Biochemist: A protein surface that mixes charged side chains with aliphatic ones poses a problem: how does a binder cover the nonpolar parts without stripping water from charges it cannot pair? Here the surface is a largely helical site on bacterial DNA protection during starvation protein 2, and the binder is a nanobody.

The target sequence is: MKTDIGIKENDTKVVAGLLNKLLSDENVLYTKVRNAHWNVEGPDFHAQHVFFEELYTELAEIIDEVAERVRAIGHYAVGTMKEFLELTQLTEMKYKKNDSQGLISELLNDYESLIISLREDIKLAEEHNDAGTEDFLVGLLEKHEKNAWMLRSHLR

The starting nanobody is: QVQLQESGGGLVQAGGSLRLSCAASGGALSSLSVAWFRQAPGKAREFAAGIDRSGGSTDYEDSVKGRFTISRDNAKNTMYLQMNSLKPEDTAVYYCAAAKRSISDFLLFGVYAKYWGKGTQVTVSS

Structure prediction before any mutation:
């Protein structure tokens, strides 16, 4: 069934492309946050274990919303680990120690990378006449900015 | 990571030919989908020609089809753009770009490209 929502197909194709790249970033970030949740050690273990769980729980919701936005504008979401790794701007977890400071520092860098790319994605969605995706991405931007602040506050 | 370096640009008269090269380092070009983009003064950077990772599919912007040929030499880790029958409207900065995935629709190459060269100027005088 072909989507007819008042946006040209070439425009929805480009917007779906940026959303699939974002979906890939969110999935890789999700996995990295889960890694931190499993493997953190130290005197702040409980606090960080809970904090990381809150982060990946929100990321799981964001992942679903991004994939469904791709579907809503008439395209298919990517859904394989290979595709995520091919599209993502992120690297898989590099920090190999278990202290919260190093784990949080790497995750903060990832969150800030997504924040920067989201600003670019918002502009691109506007340029392709998709106000709905533009607004959706602004909402994600604000969520990631809040969580970047929470991460950064651990890194005096 | 992969770094891309264009060369071969310059000044040429209308009707002439030029061959651009894009040398890759830090990774194998054979594992990447590769493309040329161009940016005329005051305009957006636009897709010109691409070849997917598998090497079996190429695509060209309509205005260059039949005049430009993209190719690559995996042994030299280099991509080429042969430009024939050049026109003044071909004047632009030409960029090479690469993506880590197969590209079935070259409209999306700009969204998925991970690596970009710094560009080489092509000027076609009338």

Structural biologist: The structures and binding changes are all computed predictions, with nothing measured at the bench. Numbering runs sequentially along each chain, without an antibody scheme. Each design is compared with its parent, the best one so far.

Biochemist: What happens with valine 111 to aspartate and lysine 114 to serine, in the nanobody's CDR3 loop?

Structural biologist: Computed binding goes down. The loop becomes more negative, but neither this design nor the start has a reliable placement on the target, so contacts cannot explain the drop.

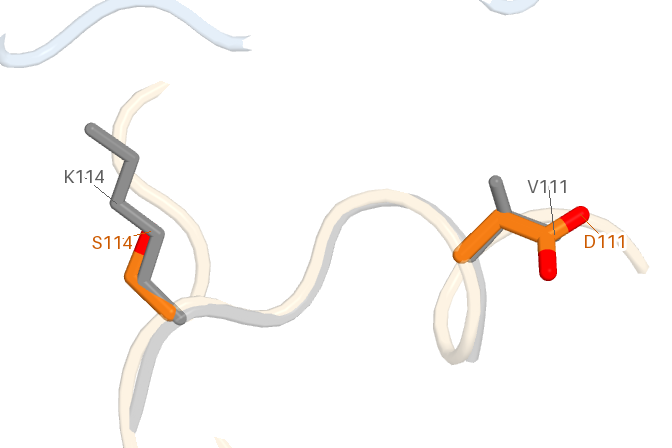
Valine 111 to aspartate and lysine 114 to serine, with the old binder laid onto the new pose, old side chains gray, new ones orange, and no target residue (otherwise blue) near enough to draw. These views use one predicted model apiece and draw its polar contacts as dashes; the discussion ignores those that don't recur across predictions.

Biochemist: And tyrosine 112 to threonine?

Structural biologist: That is predicted to be deleterious too. A broad aromatic ring gives way to a small polar group, again with no dependable pose to interpret. The start remains the parent.

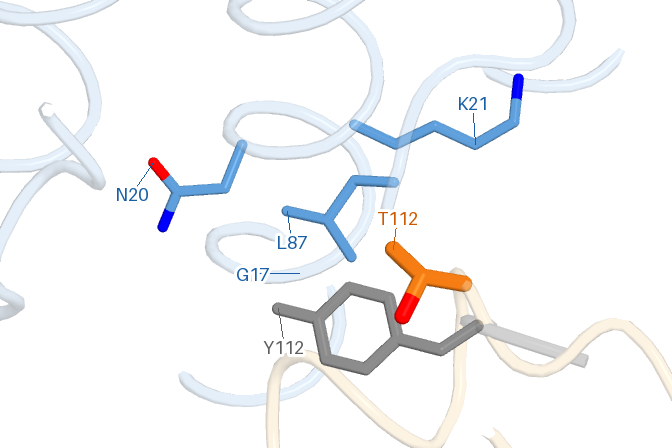
Tyrosine 112 to threonine, with target Gly17, Asn20, Lys21 and Leu87.

Biochemist: How about lysine 100 to leucine with leucine 108 to valine?

Structural biologist: Computed binding goes up sharply, and a credible pose emerges. Binder Leu100 rests against target Glu86, plausibly using the glutamate's nonpolar stem, while binder Val108 only grazes target Lys13 and Val14. Neither CDR3 replacement can be credited separately, and both carry forward.

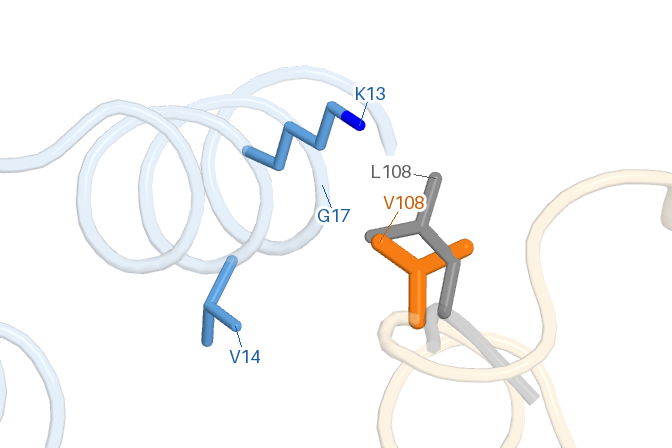
Leucine 108 to valine, with target Lys13, Val14 and Gly17.

Biochemist: On that parent, what does leucine 107 to histidine do?

Structural biologist: It is predicted to be strongly deleterious. Leu107, also in CDR3, lies against target Asn10, and with histidine the pose becomes uncertain. Although asparagine is polar, I infer that a flexible aliphatic chain fits beside it better than a flat, polar ring.

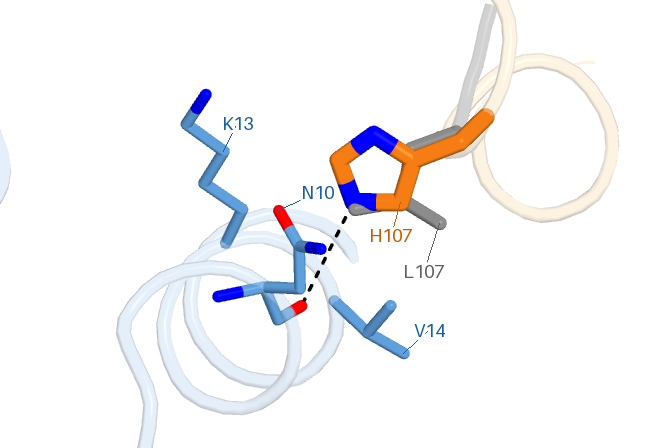
Leucine 107 to histidine, with target Asn10, Lys13 and Val14.

Biochemist: What about leucine 107 to phenylalanine plus valine 111 to proline?

Structural biologist: Computed binding goes down a long way. The parent's Leu107 meets target Asn10 and its Val111 meets target Leu18, whereas this design has no clear placement. Phenylalanine may be too bulky, or proline may distort the loop's backbone.

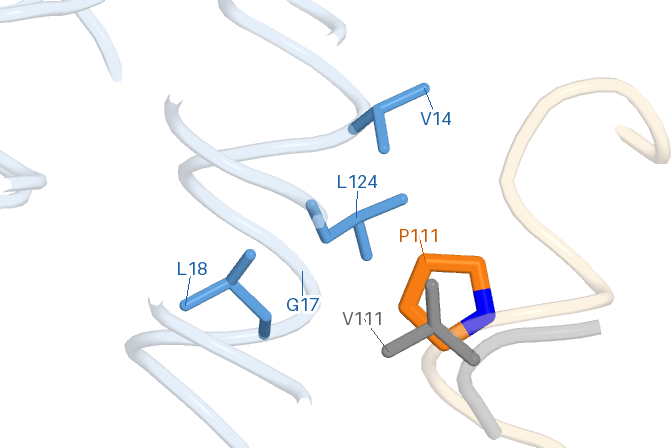
Valine 111 to proline, with target Val14, Gly17, Leu18 and Leu124.

Biochemist: Take arginine 101 to threonine and tyrosine 112 to lysine. How does that design fare?

Structural biologist: The pair is predicted to be highly deleterious. In the parent's CDR3, Arg101 forms a salt bridge with target Glu83 and leans on target Glu86 and Leu87, while Tyr112 covers target Gly17 and Leu87. No trustworthy pose remains, perhaps because threonine lacks the reach or lysine lacks the flat face.

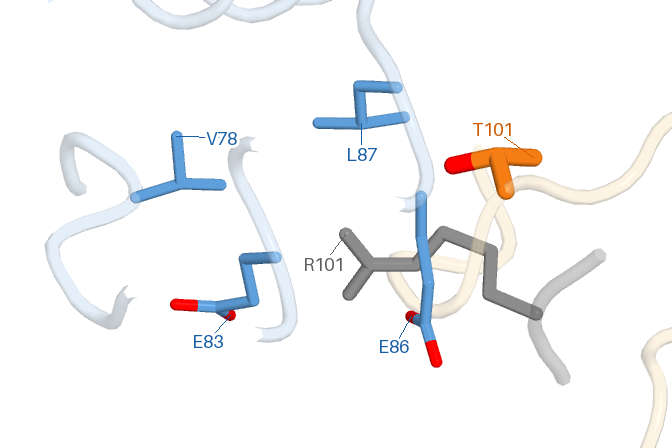
Arginine 101 to threonine, with target Val78, Glu83, Glu86 and Leu87.

Biochemist: And leucine 100 back to lysine, with valine 111 to threonine?

Structural biologist: Computed binding goes down steeply. With the pose in doubt, the packing against target Glu86 and Leu18 can no longer be traced. Threonine has valine's shape but would bring a hydroxyl to a nonpolar contact. That could be the cost, as could the restored lysine.

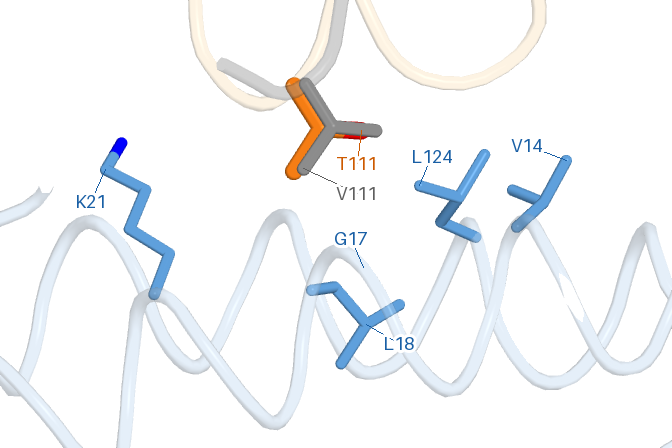
Valine 111 to threonine, with target Val14, Gly17, Leu18, Lys21 and Leu124.

Biochemist: What comes of valine 108 to aspartate and valine 111 to methionine?

Structural biologist: They are predicted to be very deleterious together. The parent's Val108 brushes target Lys13 and Val14, and its Val111 touches target Leu18, but this design finds no convincing position. Aspartate might pay for losing water, or the longer methionine might crowd the helix.

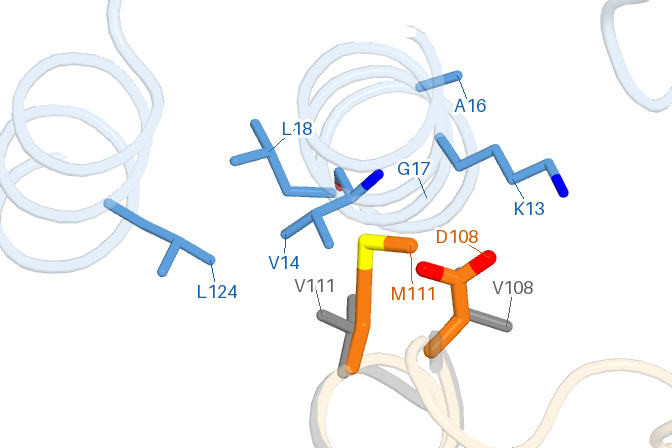
Valine 108 to aspartate and valine 111 to methionine, laid onto the parent's pose, with target Lys13, Val14, Gly17 and Leu18.

Biochemist: What does valine 111 to isoleucine do?

Structural biologist: Computed binding goes up. Where valine touches only target Leu18, isoleucine reaches target Val14, Gly17, Leu18, Lys21 and Leu124. It keeps the beta branch and adds one carbon, which probably fills space beside the target's glycine, a residue with no side chain. Ile111 joins the parent.

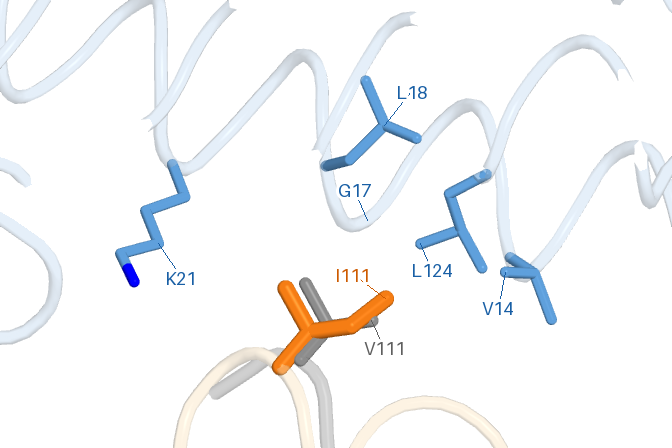
Valine 111 to isoleucine, with target Val14, Gly17, Leu18, Lys21 and Leu124.

Biochemist: How about leucine 100 to glycine with glycine 110 to glutamine?

Structural biologist: This combination is predicted to be strongly deleterious, and the pose becomes unreliable. It removes the binder side chain lying against target Glu86. Binder Gly110 has no persistent target contact, so any cost there might come through the shape of CDR3.

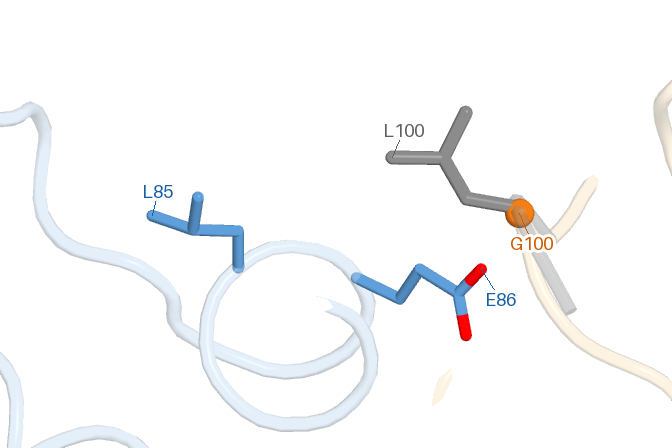
Leucine 100 to glycine, laid onto the parent's pose, with target Leu85 and Glu86.

Biochemist: And leucine 107 to tyrosine with tyrosine 112 to histidine?

Structural biologist: Down goes computed binding, by a wide margin. The parent's Leu107 sits on target Asn10 and its Tyr112 on target Gly17 and Leu87, but this design cannot be placed with confidence. A ring may again fit poorly at 107, and histidine offers less nonpolar surface at 112.

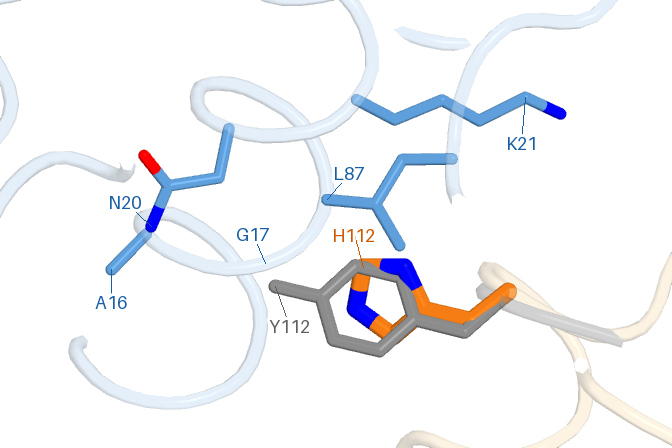
Tyrosine 112 to histidine, laid onto the parent's pose, with target Gly17, Asn20, Lys21 and Leu87.

Biochemist: What about arginine 101 to lysine and tyrosine 112 to valine?

Structural biologist: Computed binding goes down, though the pose holds. Binder Lys101 keeps the salt bridge to target Glu83 and the contact with Leu87, but loses Glu86. Binder Val112 retains target Leu87 without reaching Gly17, and binder Ile111 loses target Gly17 and Lys21. Keeping the charge pair seems insufficient when the packing thins.

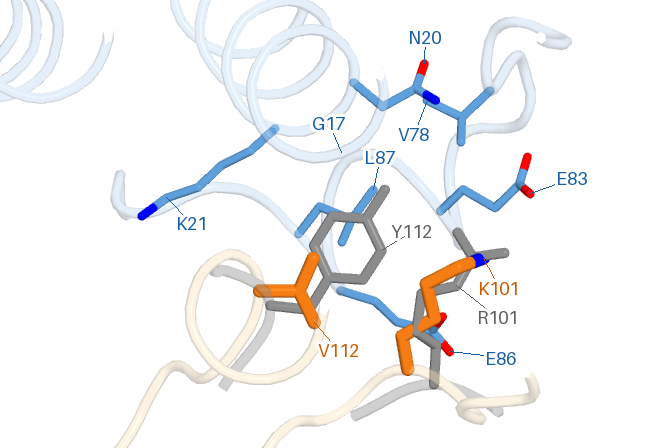
Arginine 101 to lysine and tyrosine 112 to valine, with target Gly17, Lys21, Glu83, Glu86 and Leu87.

Biochemist: How does isoleucine 111 to leucine with tyrosine 112 to arginine turn out?

Structural biologist: It is predicted to be severely deleterious. In the parent both residues pack around target Gly17 and Ile111 also reaches target Lys21, whereas this design has no settled pose. Leucine's shifted branch may fit badly, or arginine may be repelled by that lysine.

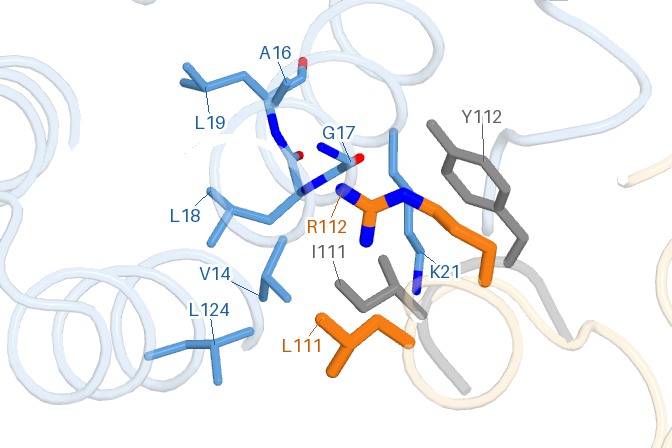
Isoleucine 111 to leucine and tyrosine 112 to arginine, laid onto the parent's pose, with target Val14, Gly17, Leu18, Lys21 and Leu124.

Biochemist: And arginine 101 to tyrosine with lysine 114 to arginine?

Structural biologist: The pair is predicted to be beneficial. Binder Tyr101 trades the salt bridge for a hydrogen bond and packing with target Glu83, still touching Glu86 and Leu87. Binder Arg114 hydrogen-bonds to the target backbone at Glu86 and Thr88, where lysine uses Leu85 and Thr88. The unchanged binder Tyr112 also gains a hydrogen bond to target Gly17's backbone and contact with Lys21. The loop may seat better as a whole, but the two contributions cannot be separated. Both replacements carry forward.

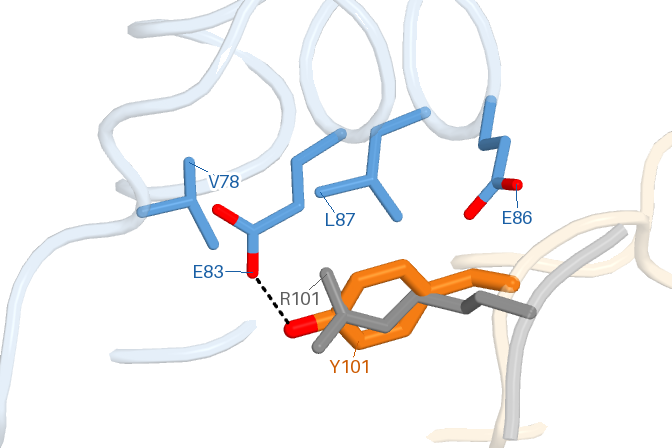
Arginine 101 to tyrosine, with target Val78, Glu83, Glu86 and Leu87.

Biochemist: What happens with leucine 107 to methionine and tyrosine 112 to phenylalanine?

Structural biologist: Computed binding goes down, so the parent stays. Binder Met107 keeps target Asn10 and adds Lys13. Binder Phe112 still covers target Gly17 and Leu87, but loses the backbone hydrogen bond and the contact with target Lys21. The missing hydroxyl is a plausible cause, though methionine may contribute.

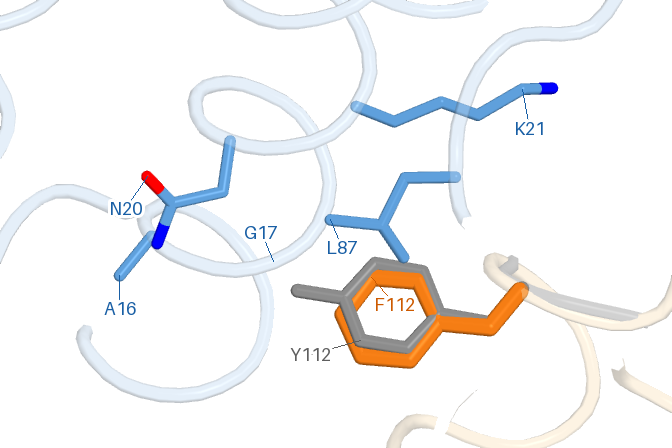
Tyrosine 112 to phenylalanine, with target Gly17, Asn20, Lys21 and Leu87.

Biochemist: Which design is best overall?

Structural biologist: The one that acquires Leu100, Tyr101, Val108, Ile111 and Arg114. Its computed binding is far above the start's, although the interface is predicted with only moderate confidence.

Its sequence is: QVQLQESGGGLVQAGGSLRLSCAASGGALSSLSVAWFRQAPGKAREFAAGIDRSGGSTDYEDSVKGRFTISRDNAKNTMYLQMNSLKPEDTAVYYCAAALYSISDFLVFGIYARYWGKGTQVTVSS

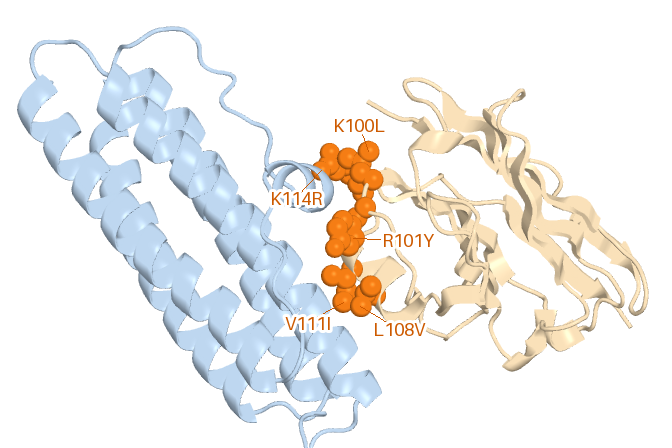
The whole final complex, with the target pale blue, the binder pale orange and side chains that differ from the start as orange spheres.

Biochemist: So what does this target want from a binder?

Structural biologist: The predictions favor a CDR3 that combines close packing with hydrogen bonds. That means isoleucine at 111 for the patch around target Leu18, tyrosine at 112 across target Gly17, Lys21 and Leu87, and leucines at 100 and 107 against target Glu86 and Asn10. Binder Val108, favored together with Leu100, makes little contact. Tyrosine at 101 and arginine at 114 are favored as a pair, bonding to target Glu83 and the nearby backbone.

Binder Asp105 and CDR2 Arg53 add salt bridges to target Lys13 and Glu86, respectively, though Arg53 also lies near the like charge of target Lys82, and no replacement tests either.

The predictions argue against histidine at 107 and threonine at 112. Less directly, since the evidence comes from paired replacements, they also disfavor larger rings at 107, polar residues, proline, methionine or leucine at 111, and giving up Leu100 or Tyr112.